Mutations in a nanobody against ribonuclease HII

The target was ribonuclease HII from Psychromonas ingrahamii: MSKLKIDFPAVVYPDFTLIAGVDEVGRGPLVGDVVTACVILDANNPISGLADSKKLSEKKLALLFDEIQEKALFVAVGRASPVEIDALNILHATMLAMQRAVDNLSISPEFVFIDGNRCPQLSMPCESVVKGDARVAEISAASIIAKVTRDREMCELDKQYPHYGFAKHKGYPTKAHFAAIEKHGVTPEYRKSFKPVKKVLGLL

The starting nanobody, numbered sequentially along its chain, was: QLQLVESGGGLVQAGGSLRLSCTASGSYYRMGWFRQGPGKEREFVAYIKRKSGRTYYADSVKGRFTISRDNAKNTLYLQMNSLKSEDTAVYYCAALSVVNIDYDVWGKGTRVTVSS

This is the structural model for those sequences.
Amino acid sequence: MSKLKIDFPAVVYPDFTLIAGVDEVGRGPLVGDVVTACVILDANNPISGLADSKKLSEKKLALLFDEIQEKALFVAVGRASPVEIDALNILHATMLAMQRAVDNLSISPEFVFIDGNRCPQLSMPCESVVKGDARVAEISAASIIAKVTRDREMCELDKQYPHYGFAKHKGYPTKAHFAAIEKHGVTPEYRKSFKPVKKVLGLL
Amino acid sequence: QLQLVESGGGLVQAGGSLRLSCTASGSYYRMGWFRQGPGKEREFVAYIKRKSGRTYYADSVKGRFTISRDNAKNTLYLQMNSLKSEDTAVYYCAALSVVNIDYDVWGKGTRVTVSS
Repeated sequence: MSKLKIDFPAVVYPDFTLIAGVDEVGRGPLVGDVVTACVILDANNPISGLADSKKLSEKKLALLFDEIQEKALFVAVGRASPVEIDALNILHATMLAMQRAVDNLSISPEFVFIDGNRCPQLSMPCESVVKGDARVAEISAASIIAKVTRDREMCELDKQYPHYGFAKHKGYPTKAHFAAIEKHGVTPEYRKSFKPVKKVLGLL
Repeated sequence: QLQLVESGGGLVQAGGSLRLSCTASGSYYRMGWFRQGPGKEREFVAYIKRKSGRTYYADSVKGRFTISRDNAKNTLYLQMNSLKSEDTAVYYCAALSVVNIDYDVWGKGTRVTVSS
């Protein structure tokens, strides 16, 4: 059973064949891209165990990542860079990344479920779903794709800058992360508009 | 490094048939066909998954086109029957090469012209 204790009504699926789900990962980190994913699932090839990617082990997430890529009808990723985040702010950069995930699908979905309380600007009907990663299978699959993708990118960044702890904290504002920034400064991948980063750079 | 080479395009009369081929020089998770008609954006046509062999077709070609593969030759086929003028396009083979999420390897394309 999902960790969600609040009893939400069942999400009503519209009468379309190509229904996508979208989710993001990485709004909170001080560094790296915000990553989004868009997934259309195959009703004839269901995937069990999609609930709440935040609670799954790294091993389980990797297995589901591969299973989603094999069984889903369509999968795509969108991104917004630290430079774009700095130019737009995190809210609008996330909306842009979600648009990009939808636009990057090989086929246009007929309807899109978006995790959260706001839809990006899209050319097809959409519905935002609060805690959608626990309530909509397409959003759950998208959350797994986005999380594994971003986690792997942070591991690659850790190889390039091994003293920051990126592989462990994934760029989130931990005590160890702040200590690393204070000792070593920032890399080009930091979100310079974020208040903790500005403070280290002496811009506050 | 995965490379894709298409062949089999040409001029064909409406109602006719044509078979496209795409030979891959490496491993992939998924291969498919896309097309771009005159003045149009590139659109999905069909794919086949490497492991399961499951196929998926765009509604515009379902029932007329058949995607298949020969794993021994690492070759993807698109059998196009009952061709219509709206099927006129450059046809591209594309692959999802390894752990990439998006199609990341594209052939140069092969032109199909359907005359009325």

Nothing was measured in a laboratory; structures and outcomes alike were computed predictions.

The first mutant combined K49→R and I101→V. Binder K49 hydrogen-bonded to the target backbone at E70 and A72, while I101 rested against the target's hydrophobic F65, V75, A76, V77 and I145. With both engineered in, the nanobody was predicted to be an essentially unchanged partner, so the starting sequence remained the working design. R49 added a salt bridge to target D42 and V101 kept the same neighbours. Elsewhere, binder Y29 and R30 gained hydrogen bonds and S52 lost one, so gains and losses may have cancelled.

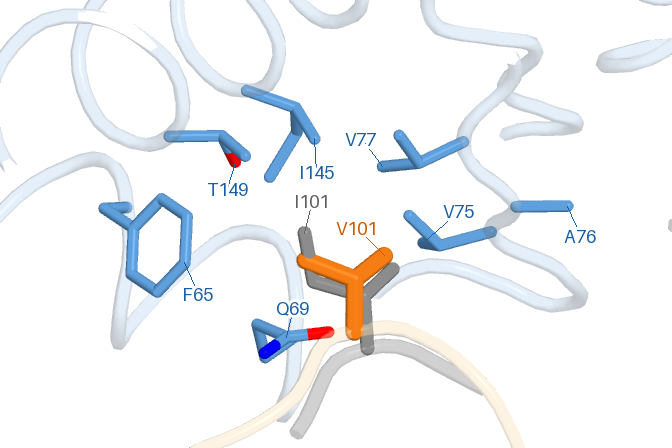
I101→V, with the old side chain gray, the new one orange, and target residues including F65, V77 and I145 blue. Only one of the repeated predictions is pictured each time, with dashes for its possible hydrogen bonds; the description keeps to bonds found in a majority of the models.

The next mutant carried I101→V alone, trimming a carbon from the side chain on that hydrophobic patch. It was predicted to bind more strongly than the working design, and replaced it. V101 let go of target I145 but kept its other neighbours, and binder F44 gained contact with target S106. The smaller residue probably let the nanobody seat better, a benefit that K49→R had apparently offset.

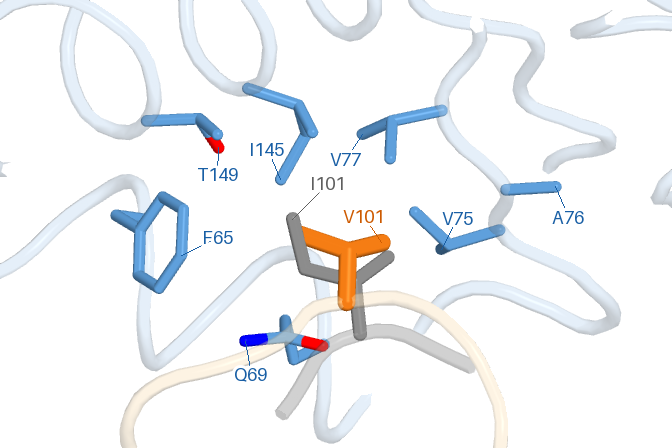
I101→V beside target F65, V75, A76, V77 and I145.

R50→G removed a binder side chain that only grazed target E70. Under this mutation, predicted binding was better, and it was carried forward. G50 was just as marginal to the interface, so the contacts did not explain the gain; glycine may have eased the local backbone conformation.

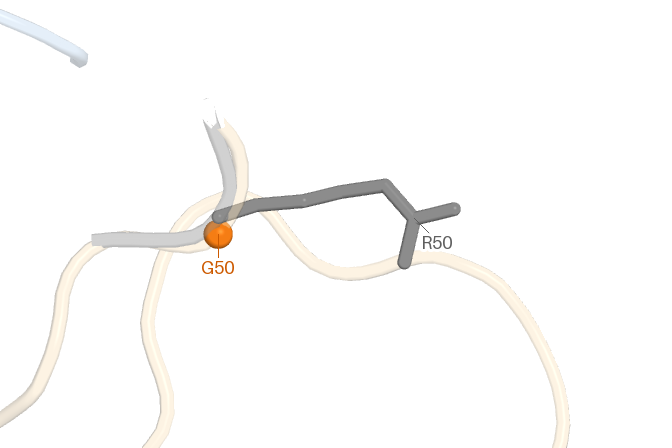
R50→G, with no target residue close enough to be drawn.

Y103→F took the hydroxyl from a binder tyrosine that brushed target S106. The mutation weakened predicted affinity and was dropped. F103 still brushed S106 and binder R30 gained backbone hydrogen bonds, but binder F44 left S106 and K49 lost its bonds to the target backbone at Q69 and A72. The hydroxyl may have mattered indirectly, by helping to position the binding surface.

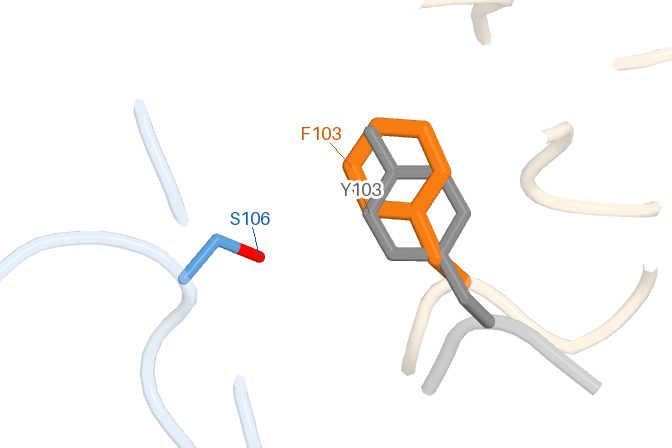
Y103→F beside target S106.

V101→I restored isoleucine where the binder's valine touched target F65, V75, A76 and V77. In the model, this appeared to leave the nanobody worse at binding, so valine stayed. Isoleucine reached the same residues, but the contact between binder F44 and target S106 disappeared, again suggesting that extra bulk here disturbed the seating.

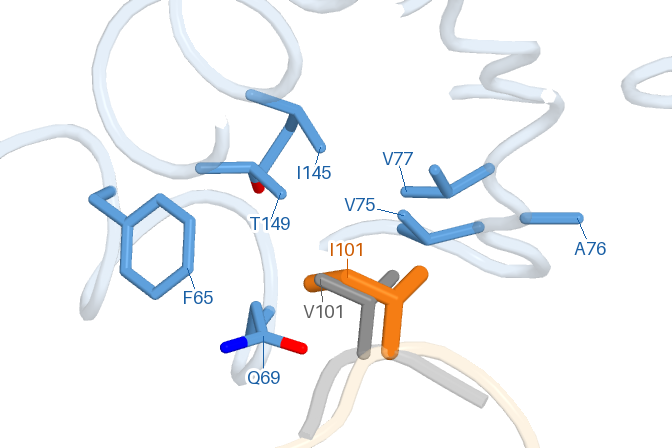
V101→I among target F65, V75, A76 and V77.

Y29→H altered a binder residue lying lightly against D66 and E70 on a target helix. With histidine, the modelled association seemed to deteriorate, and tyrosine was retained. H29 made only a glancing contact with target Q69, perhaps because its shorter side chain could not reach the acidic residues.

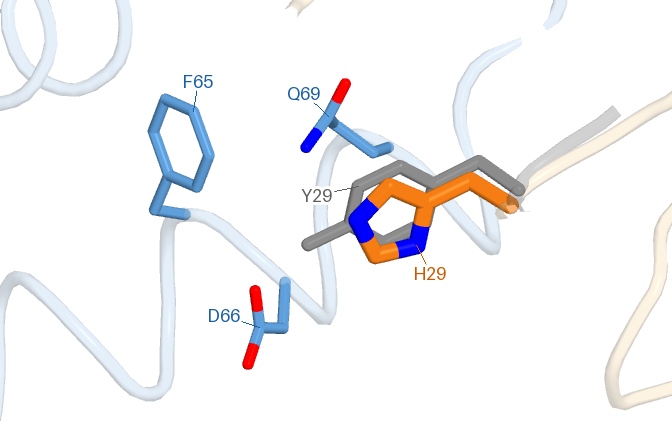
Y29→H near target F65, D66 and Q69.

R30→A truncated a binder arginine that only skimmed target Q69 in the working design, although it had hydrogen-bonded to the target backbone at the start. With alanine engineered in, the nanobody was predicted to be a looser partner, and R30 stayed. A30 made no persistent target contact. The likely loss was a long hydrogen-bond donor able to reach carbonyls at the end of the helix.

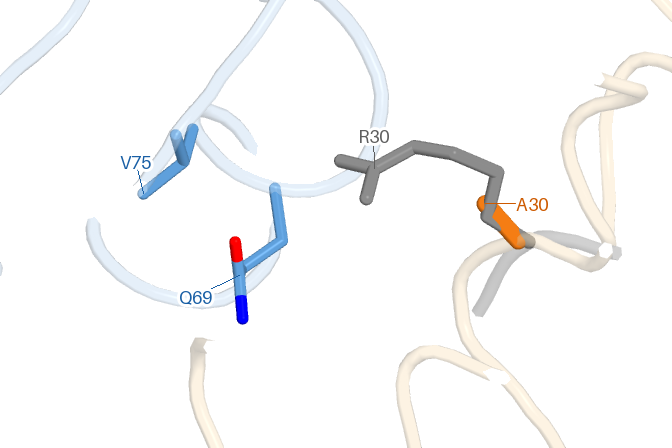
R30→A near target Q69 and V75.

V99→G and N100→R came together in the binder's third antigen-binding loop. V99 had no lasting target contact, and N100 just reached target Q69. The mutant was predicted to bind more strongly and became the working design. The backbones of G99 and R100 hydrogen-bonded to target R152 and Q69, respectively, and binder R30 bonded to the target backbone at Q69, A72 and L73. In exchange, binder K49 lost its bond to Q69, and V101 left target V75 and A76. Since the loop's new bonds used its main chain, a change of conformation seemed likely, though neither mutation could be credited alone.

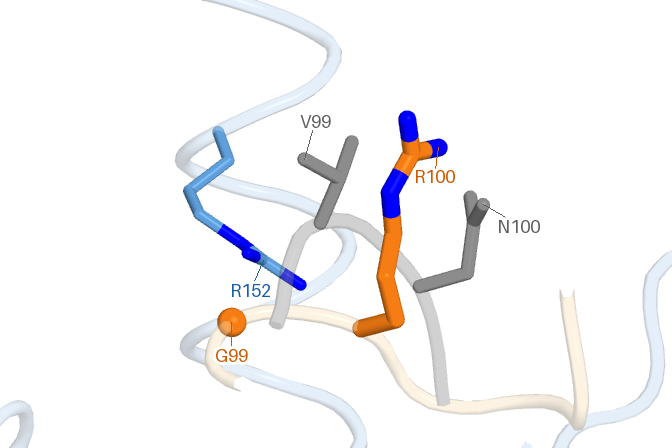
V99→G and N100→R with target R152.

The following mutant paired K49→Y with Y56→I. Binder K49 donated hydrogen bonds to the target backbone at E70 and A72, and Y56 lay against target L73 and F74. Under this pair, predicted binding was far worse, and neither was kept. The nanobody could not be placed reliably, so no new contacts could be read. Losing the lysine's amino group, losing the ring at 56, or crowding at 49 could each have contributed.

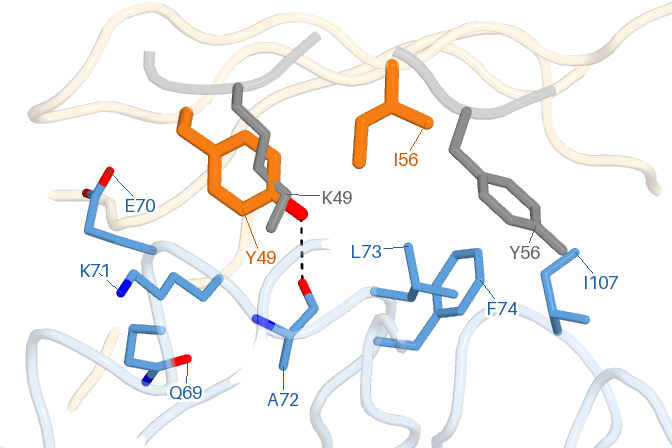
K49→Y and Y56→I near target E70, A72, L73 and F74.

R54→L replaced a binder arginine that by then rested against N45 in a target loop. The mutation left predicted affinity about as it was and was not adopted. Leucine scarcely reached N45, suggesting that neither this contact nor the positive charge contributed much.

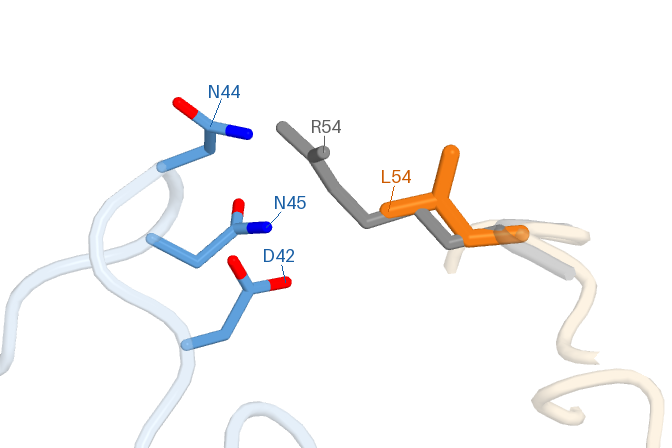
R54→L beside target D42, N44 and N45.

V101→W put a large indole where the binder's valine met target F65 and V77. In the model, this appeared to make a poorer binder, and valine was retained. W101 kept V77 but lost F65, while the backbone of binder K51 gained a hydrogen bond to target E70. As with isoleucine, the patch seemed to accommodate a larger side chain less well.

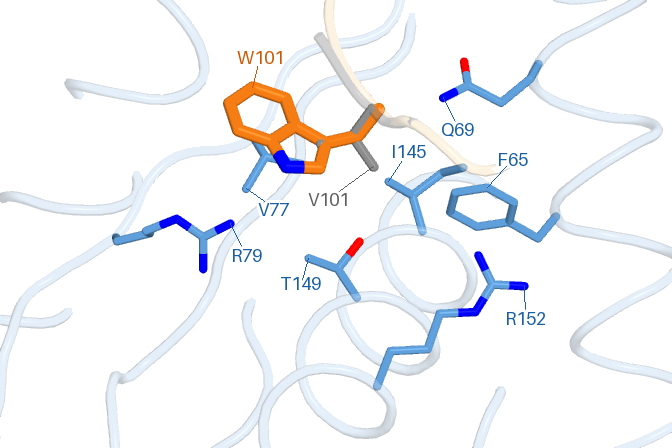
V101→W among target F65, V77, I145 and R152.

L96→I moved the branch point of a binder side chain that grazed target Q69. The modelled association seemed to hold, and the working design kept leucine. I96 also grazed Q69, while binder V101 gained a backbone hydrogen bond to that residue and regained target V75 and A76. These extra contacts brought no evident benefit.

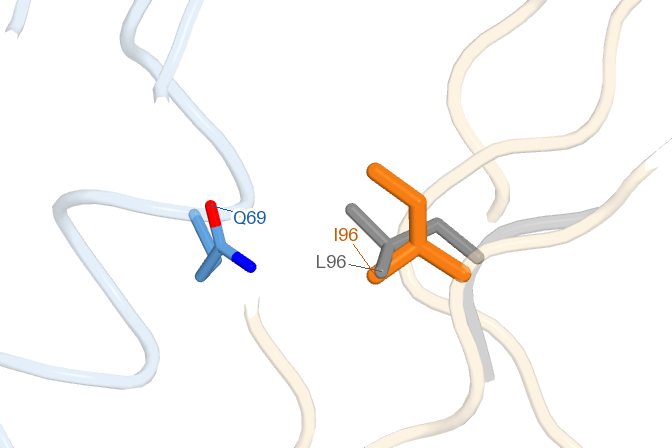
L96→I beside target Q69.

R54→H again replaced the binder arginine lying against target N45. With histidine engineered in, the nanobody was expected to be much the same partner, so arginine stayed. Like leucine, histidine hardly touched N45, supporting the view that this position was peripheral.

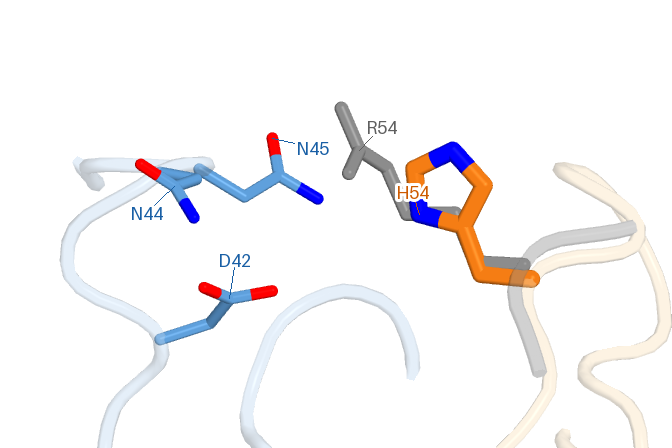
R54→H beside target D42, N44 and N45.

D102→Y and Y103→R changed adjacent binder residues that made only faint contact with target V77 and S106, respectively. This mutant was predicted to bind far less strongly than the working design and was discarded. No dependable binding geometry emerged. The faint original contacts could not explain so large a loss; one or both residues may have supported the shape of the loop.

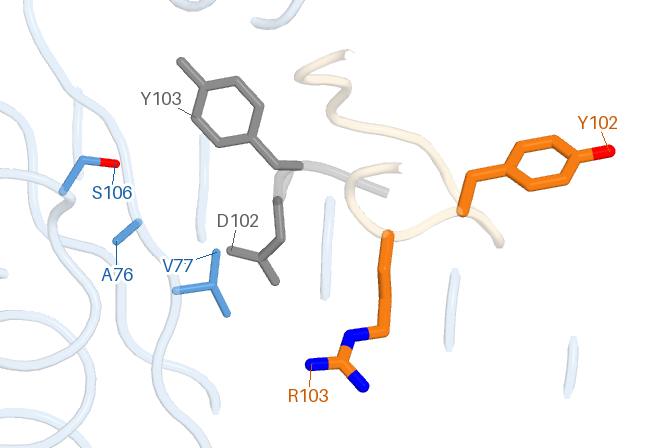
D102→Y and Y103→R laid onto the earlier design's pose, near target A76, V77 and S106.

Y103→L exchanged the binder ring brushing target S106 for an aliphatic side chain. Under this mutation, predicted binding was far worse, and tyrosine stayed. Again the nanobody had no reliable placement. Together with the milder loss from phenylalanine, this suggested a structural role for both the ring and its hydroxyl.

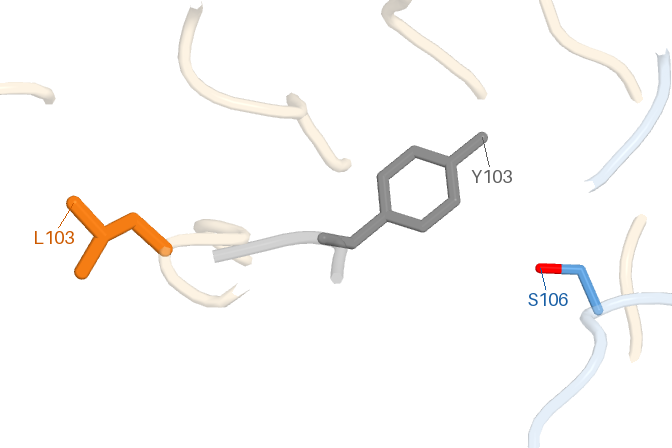
Y103→L laid onto the earlier design's pose, beside target S106.

The best design overall carried R50→G, V99→G, N100→R and I101→V, had a confidently modelled interface, and was predicted to bind far better than the start: QLQLVESGGGLVQAGGSLRLSCTASGSYYRMGWFRQGPGKEREFVAYIKGKSGRTYYADSVKGRFTISRDNAKNTLYLQMNSLKSEDTAVYYCAALSVGRVDYDVWGKGTRVTVSS

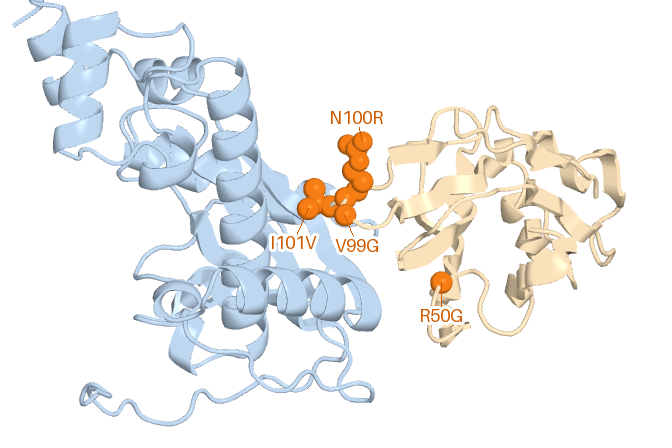
The final complex, with the target pale blue, the binder pale orange, and side chains that differ from the start as orange spheres.

The predictions favored a binder that offered hydrogen-bond donors to the target backbone from Q69 to L73, where a helix gave way to a strand. Binder R30, Y47 and K49 supplied these. They also favored aromatic packing, with binder Y47 and Y56 on target L73 and F74, F44 on F74 and S106, and F34 on S106, although those rings were never tested singly. Tyrosine suited binder position 29, where it ended up along the helix, hydrogen-bonded to target D66.

In the binder's loops, the predictions favored a compact valine at 101 against target F65 and V77, glycine at 50, and the G99 and R100 pair presenting backbone to target R152 and Q69. Binder positions 54 and 96 tolerated the substitutions tried. The changes to avoid were enlarging V101, shortening R30 or Y29, replacing K49 and Y56 together, and replacing Y103, however little of the target it appeared to touch.